User: What surface does this minibinder cover on its target, the dinitrogenase iron-molybdenum cofactor biosynthesis protein from Eubacteriaceae? These are the sequences.

Target: MKIAVSYDQGQVFDHFGKTKQFKVFDTEGKGVKTKWIVDAPEQNKFMLVGFLKGIGADVLICGKIGKDARQMLTDRNIQIFAGVSGDADAAIEHLLQGQLKDDVSAVCTGNM

Starting binder: QNRRNRYYFRVLRLLSEVFTIFYAEYGSDKEIRLIGMREDDTEIELTFEVDGRRYTFRIRIDGDLREQLERILEELFSQ

Predicted starting complex, target first:
């Protein structure tokens, strides 16, 4: 399973649409096989969603996310855990233990 | 258009595979970041950051991309 975390300096980043880096994890069962960091493309929803599909991400962990980006990811069979904060490696461990929850109310405020 | 995206995702996917090999061997506390990739007609330039230090490599498009990435990661994990 390939998991991408919207990432900044060890932490889950708080706005998906402004993601500057992804921390990418490959996992098998409850084990982390690898982790590494890659600079994100241009900060717009089309480029970020296209990037996640292009690397073959199965799961996104992020902070707040817009409704359009969430729909675009769902249409591409990428599972979303939004409204997540704190340490990125800890978020992965919570996910692998079935303890991470998707907060559907964690939307960006305002109308673009 | 002959732009920077011809090999981008292929390189990223190969890196994931190659990282798996070296993590199994070294189990790394190192934070390895791919911070840059550029390509021209013949080569791909890759810039990594490892523990705050930058390393730049060039690989040949007409060569075996996986083998060249393996050599790069072997070098990075040996730092």
């Amino acid at each position: 399973m390939k998991i991408a975390v919207s990432y900044d300096q060890g932490q889950v980043f708080d706005h998906f649409g402004k993601t500057k880096q992804f921390k990418v994890f490959d996992t098998e069962g409850k084990g982390v096989k690898t982790k590494w960091i890659v600079d994100a493309p241009e900060q717009n929803k089309f480029m970020l969603v296209g990037f996640l599909k292009g690397i073959g991400a199965d799961v996104l962990i992020c902070g707040k996310i817009g409704k359009d980006a969430r729909q675009m990811l769902t249409d591409r069979n990428i599972q979303i855990f939004a409204g997540v904060s704190g340490d990125a490696d800890a978020a992965i461990e919570h996910l692998l233990q079935g303890q991470l929850k998707d907060d559907v109310s964690a939307v960006c405020t305002g109308n673009m | 258009q002959n732009r920077r995206n011809r090999y981008y995702f292929r390189v990223l996917r190969l890196l994931s595979e190659v990282f798996t090999i070296f993590y199994a061997e070294y189990g790394s506390d190192k934070e390895i970041r791919l911070i840059g990739m550029r390509e021209d007609d013949t080569e791909i330039e890759l810039t990594f950051e490892v523990d705050g230090r930058r390393y730049t490599f060039r690989i040949r498009i007409d060569g075996d991309l996986r083998e060249q990435l393996e050599r790069i990661l072997e070098e990075l994990f040996s730092q």

Reply: It covers an exposed strand of the target, from Thr34 to Asp39, and a neighboring helix bearing Phe51, Gly54 and Ile55. The binder's first strand pairs with that strand, while its first helix lies across the target's Trp36 and Phe51. All structures and binding effects here come from computation, not measurement.

User: The binder's Tyr23 rests against the target's Thr34 and Lys35. Could Y23M cost the binder some of its grip?

Reply: Yes, the predicted grip loosens greatly. The mutant has no reliable bound pose, so its contacts offer no explanation. A flexible methionine may be a poor substitute for the flat ring.

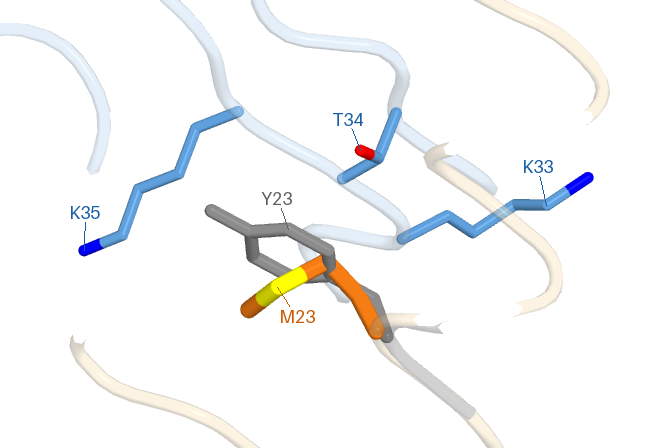
Y23M, laid onto the parent's pose near the target's Lys33, Thr34 and Lys35, with the old side chain gray, the new one orange and target residues blue. These views use one predicted model apiece and draw its polar contacts as dashes; the discussion ignores those that don't recur across predictions.

User: The binder's Arg33 touches the target's Gln21 and Ile37 and forms a salt bridge with Asp39. Weaker or stronger with R33S?

Reply: Stronger, by prediction. Serine keeps only the contact with the target's Ile37. The contacts don't explain the gain, though an exposed salt bridge may be worth little when it competes with water. This mutant becomes the parent sequence, the one the next mutations build on.

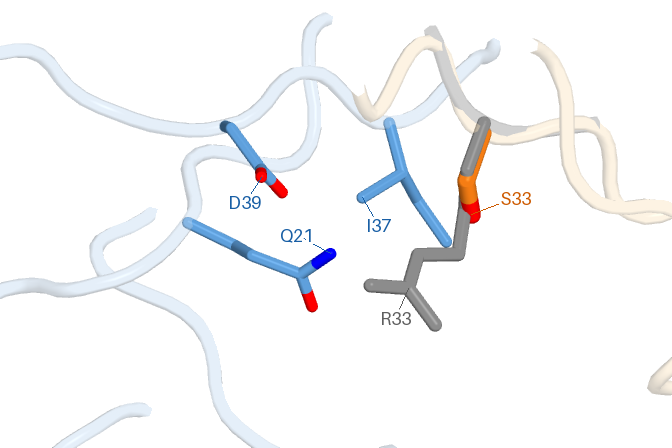
R33S beside the target's Gln21, Ile37 and Asp39.

User: The binder's Tyr23 now touches the target's Lys33 through Lys35. Its Leu34 meets the target's Trp36 and Val38 and makes backbone hydrogen bonds with Ile37 and Asp39. Is the mutant with Y23E and L34H a stronger binder?

Reply: No, it is predicted to be far weaker, and no dependable pose emerges. Both mutations put more polar groups where hydrophobic surfaces met the target, but neither can be blamed alone.

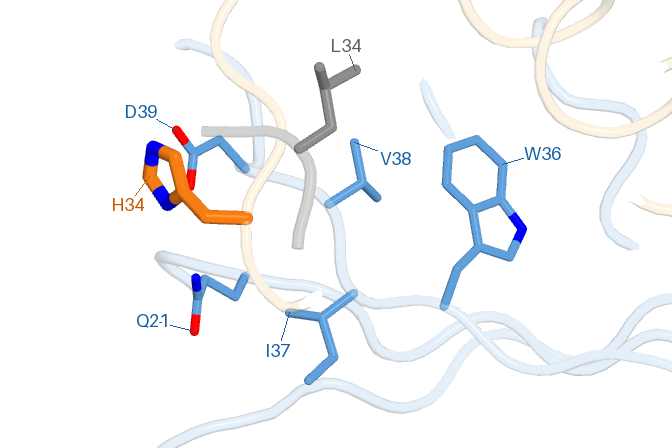
L34H near the target's Trp36, Ile37, Val38 and Asp39.

User: The binder's Thr20 just grazes the target's Lys33 and Thr34. Relative to the parent sequence, would T20P raise or lower binding?

Reply: Lower it sharply, the predictions say. The mutant finds no convincing pose. Proline lacks the backbone hydrogen a helix needs, so it probably distorts the binding helix.

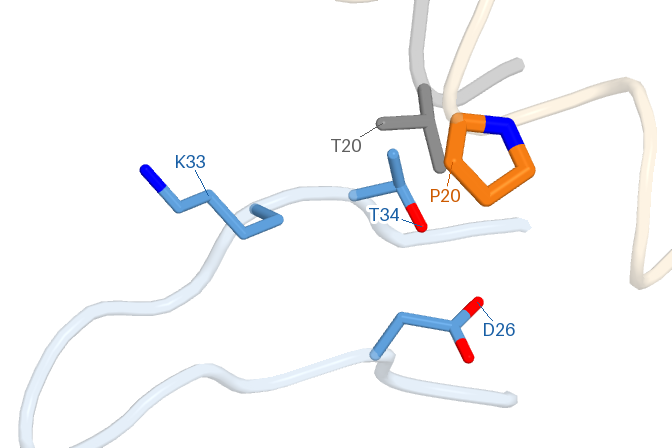
T20P near the target's Asp26, Lys33 and Thr34.

User: The binder's Ala24 has no lasting contact with the target. What's the verdict on A24I?

Reply: Unfavorable: much weaker predicted binding. Isoleucine makes no lasting contact either, so the interface gives no reason. Branching close to the backbone might strain this part of the helix.

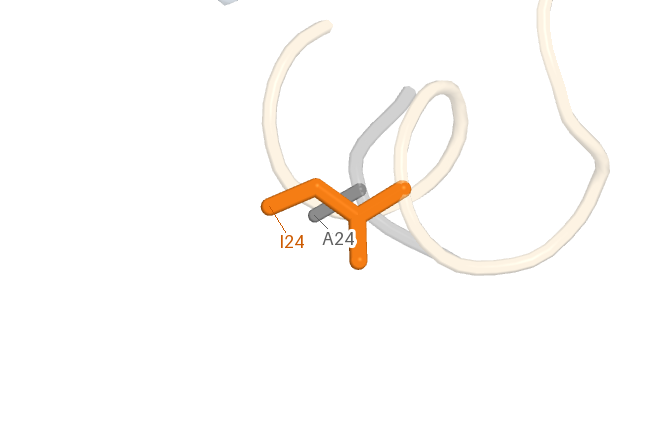
A24I, with no target residue close enough to be drawn.

User: The binder's Phe19 lies on the target's Trp36. Could F19M loosen the grip?

Reply: No, the modelled grip stays about as before. Methionine also lies on Trp36, suggesting that a long hydrophobic side chain can replace the ring. Elsewhere, the binder's Glu31 loses a hydrogen bond to the target's Tyr7. The parent sequence keeps Phe19.

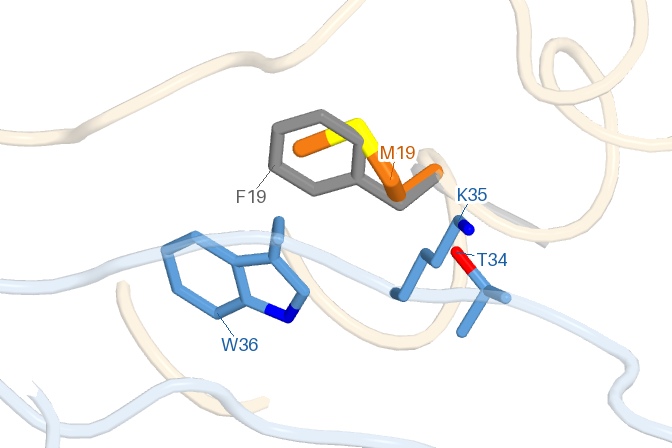
F19M beside the target's Thr34, Lys35 and Trp36.

User: The binder's Phe9 covers the target's Phe51, Gly54 and Ile55, and its Leu15 touches the target's Trp36. Weaker or stronger with F9Q and L15K?

Reply: Much weaker, as computed, with no trustworthy pose. A polar amide and a charged amine are likely poor partners for this greasy surface, although their separate effects are unknown.

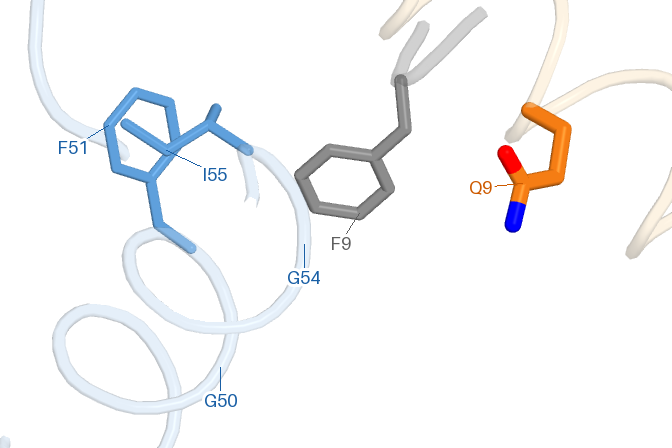
F9Q, laid onto the parent's pose near the target's Gly50, Phe51, Gly54 and Ile55.

User: Return to the binder's Tyr23, against the target's Lys33 through Lys35, and its Leu34, against the target's Trp36 and Val38. Do Y23H and L34F make a stronger binder?

Reply: No, a far weaker one is predicted. Histidine touches the target's Thr34 and hydrogen-bonds to the backbone of Lys35, while phenylalanine keeps leucine's partners and backbone bonds. The binder's Ser16 and Thr20 gain contacts, and its Glu31 loses the bond to the target's Tyr7. Little here explains so large a drop, which could come from either mutation.

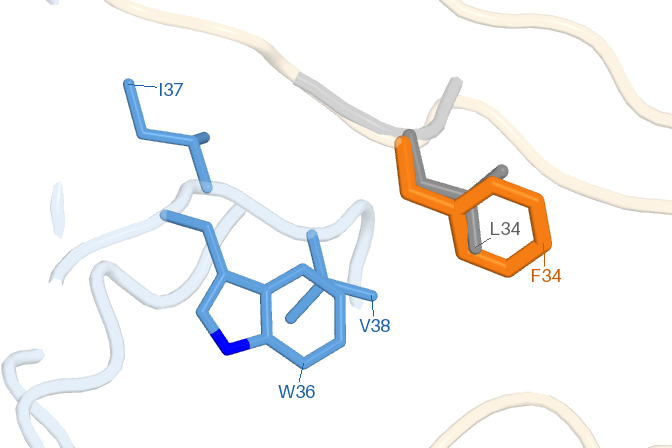
L34F beside the target's Trp36, Ile37 and Val38.

User: The binder's Tyr23 still leans on that same stretch, and its Ser33 touches the target's Ile37. Would Y23G with S33R be expected to raise or lower binding?

Reply: Raise it, most likely. Glycine only brushes the target's Lys33 and Thr34, and arginine touches Ile37 without recovering its salt bridge. The binder's Ser16 gains hydrogen bonds to the target's Lys2 and the backbone of Ile55, while its Phe9 and Leu12 lose contact with Ile55.

Because S33R restores the original residue, this mutant differs from the start only by Y23G, which points to glycine as beneficial. Removing the side chain may let the helix settle differently, as methionine, glutamate and histidine would not. Both mutations enter the parent sequence.

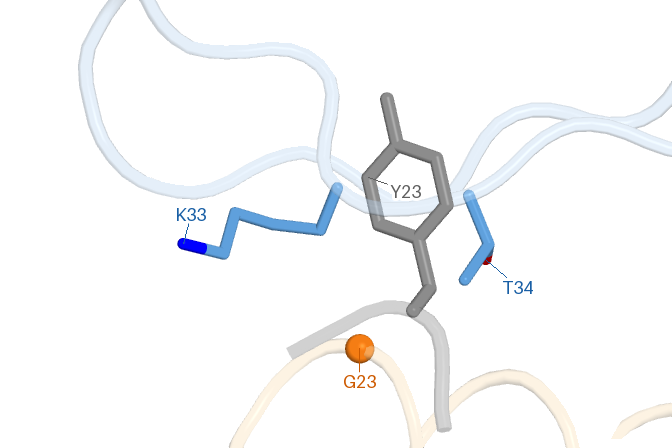
Y23G near the target's Lys33 and Thr34, with the old binder laid onto the new pose.

User: The binder's Tyr8 lightly touches the target's Asp39, Pro41 and Phe51, and its Phe19 sits on the target's Thr34 and Trp36. What's the verdict on Y8H with F19V?

Reply: Unfavorable: predicted binding falls steeply, and the pose becomes uncertain. Valine may be too short to cover Trp36 as phenylalanine and methionine do, but the histidine could also be responsible.

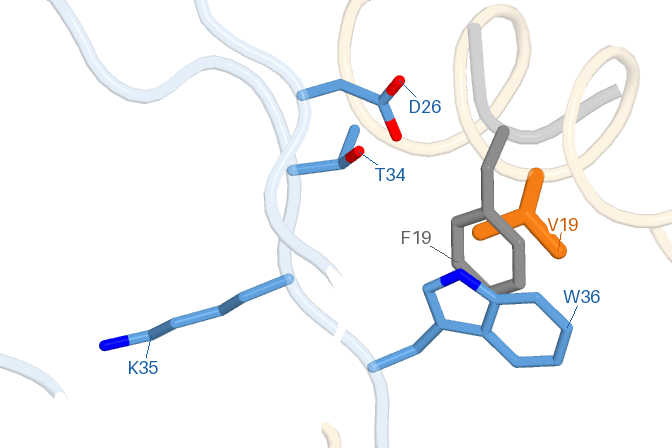
F19V near the target's Asp26, Thr34, Lys35 and Trp36.

User: The binder's Ala24 now skims the target's Glu28. Its Glu31 touches the target's Ile37, forms a salt bridge with Lys23 and sits near the like-charged Asp89. Could A24L with E31T cost some grip?

Reply: No, the computed grip is about the same. Leucine also only skims the target's Glu28, and threonine touches Lys35 and Ile37. Losing an attraction and a repulsion together may roughly cancel, though the two mutations could also offset each other. Neither is carried forward.

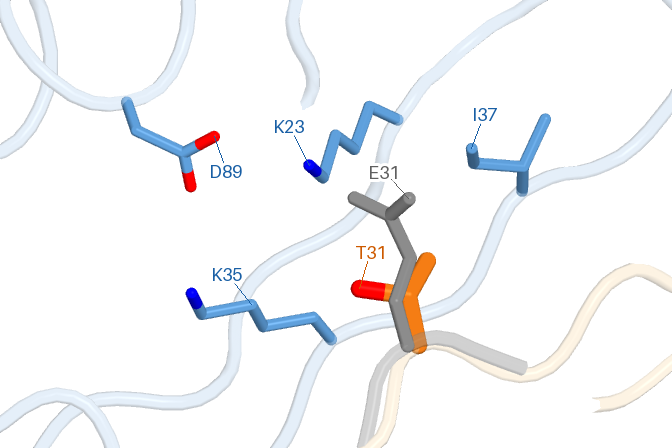
E31T among the target's Lys23, Lys35, Ile37 and Asp89.

User: The binder's Ile35 has no persistent contact with the target in this parent sequence. Weaker or stronger with I35K?

Reply: Far weaker, in the predictions. Lysine forms a salt bridge with the target's Asp39, but the binder's Glu31 loses its bridge to the target's Lys23, and the binder's Leu15 leaves the target's Trp36. Isoleucine favors strands, so it may be supporting the binder's shape in a way the new ion pair cannot make up for.

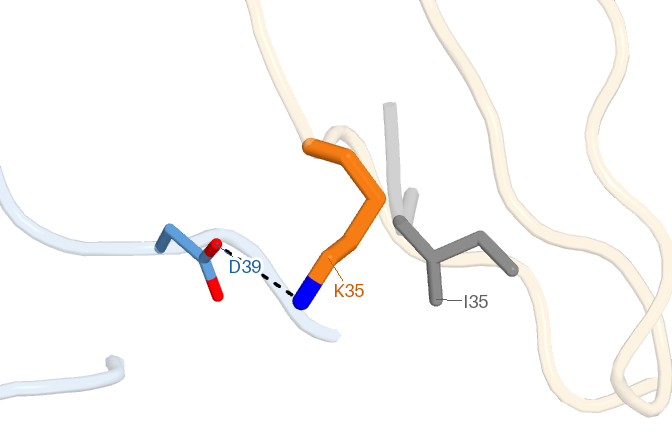
I35K beside the target's Asp39.

User: The binder's Leu12 rests on the target's Phe51. Is the L12I mutant a stronger binder?

Reply: Yes, it is predicted to be stronger. Isoleucine touches both Phe51 and Ile55 of the target, and the binder's Tyr8 and Phe9 now press against the target's Pro41. Moving the branch point seems to improve the hydrophobic fit without adding bulk. L12I joins the parent sequence.

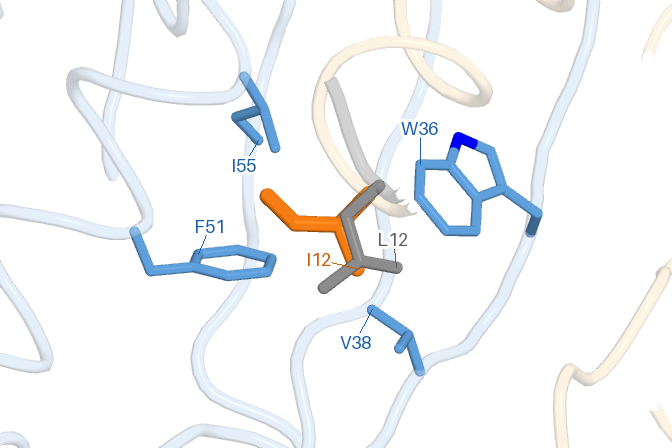
L12I among the target's Trp36, Val38, Phe51 and Ile55.

User: The binder's Thr20 now hydrogen-bonds to the target's Lys2 and Asp26. Would T20P raise or lower binding in this setting?

Reply: Lower it greatly, by the computed result. Proline touches the target's Asp26 but makes neither hydrogen bond. Despite some new contacts elsewhere, the binder's Ile12, Ser16 and Phe19 lose contacts with the target's Ile55, Lys2 and Thr34, respectively. Changes spread over several turns fit a distorted helix, as suspected earlier.

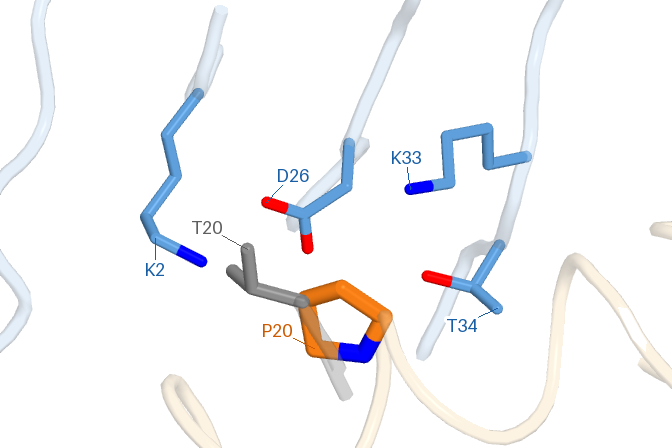
T20P near the target's Lys2, Asp26, Lys33 and Thr34.

User: With the binder's Thr20 making those same bonds and its Ala24 grazing the target's Glu28, what's the verdict on T20P and A24I together?

Reply: Unfavorable: much weaker modelled binding. Isoleucine reaches the target's Lys33, but proline again merely touches Asp26, and the same three helix contacts disappear. T20P alone produces a large drop, so the isoleucine's share is unclear.

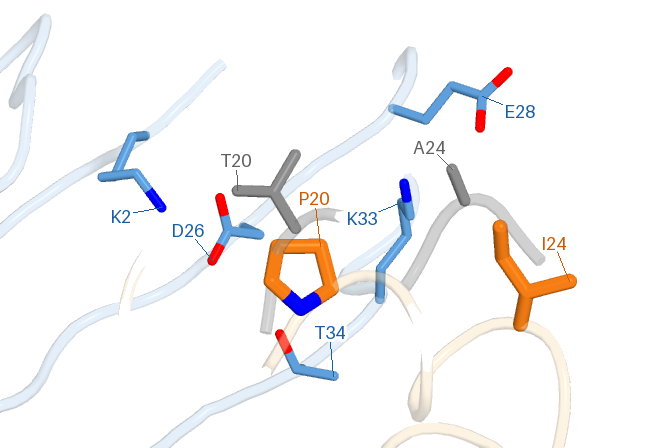
T20P and A24I near the target's Lys2, Asp26, Glu28, Lys33 and Thr34.

User: The binder's Arg13 makes only glancing contact with the target's Gly54. Could R13F weaken the grip?

Reply: No, the predicted grip barely changes. Phenylalanine lies on the target's Gly54 and Ile55, while the binder's Ile12 trades the target's Ile55 for Val38. The ring may simply redistribute the packing. The parent sequence keeps Arg13.

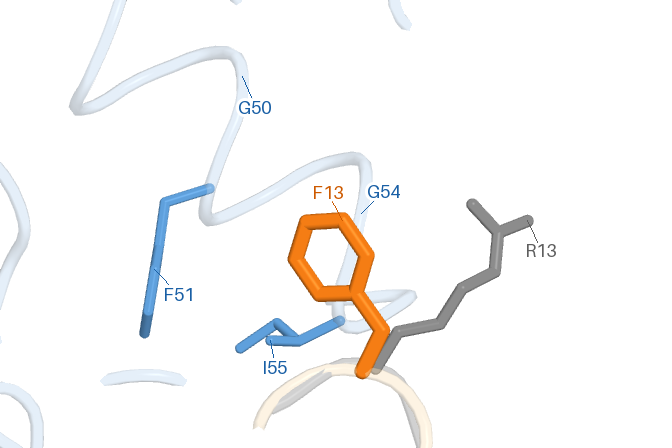
R13F beside the target's Gly50, Phe51, Gly54 and Ile55.

User: Which design comes out best overall?

Reply: The one carrying L12I and Y23G, with Arg33 restored. It is predicted to bind far better than the start, with a confidently modelled interface.

Final binder: QNRRNRYYFRVIRLLSEVFTIFGAEYGSDKEIRLIGMREDDTEIELTFEVDGRRYTFRIRIDGDLREQLERILEELFSQ

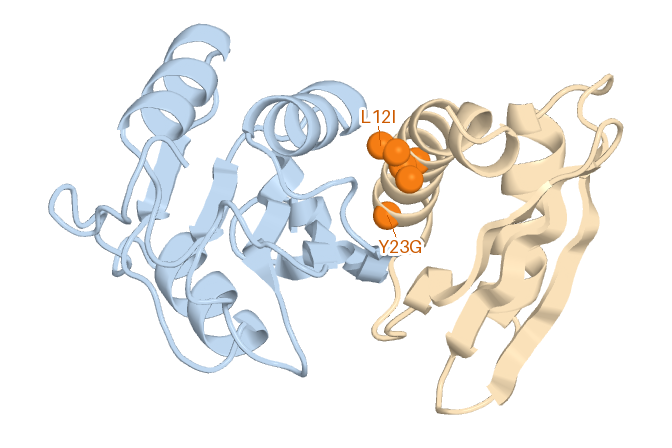
The whole final complex, with the target pale blue, the binder pale orange and the side chains that differ from the start as orange spheres.

User: What does this target want from a binder?

Reply: The predictions favor a hydrophobic helix face beside a paired strand. The binder's Tyr8, Phe9 and Ile12 gather around the target's Phe51, with isoleucine preferred to leucine at position 12. The binder's Leu15 and Phe19 cover the target's Trp36, and methionine also serves at 19.

Small polar side chains suit binder positions 16 and 20, where serine and threonine hydrogen-bond to the target's Lys2, and threonine also to Asp26. Glycine is favored at binder position 23. The binder's Ile32 and Leu34 pair their backbones with the target's strand around Ile37, with Leu34 also touching the target's Val38.

The predictions argue against proline at binder position 20, methionine at 23, isoleucine at 24 and lysine at 35. Polar replacements on the hydrophobic face also look unfavorable, though that evidence comes from paired mutations. A salt bridge to the target's Asp39 appears unnecessary, and is not worth disturbing the packing to obtain.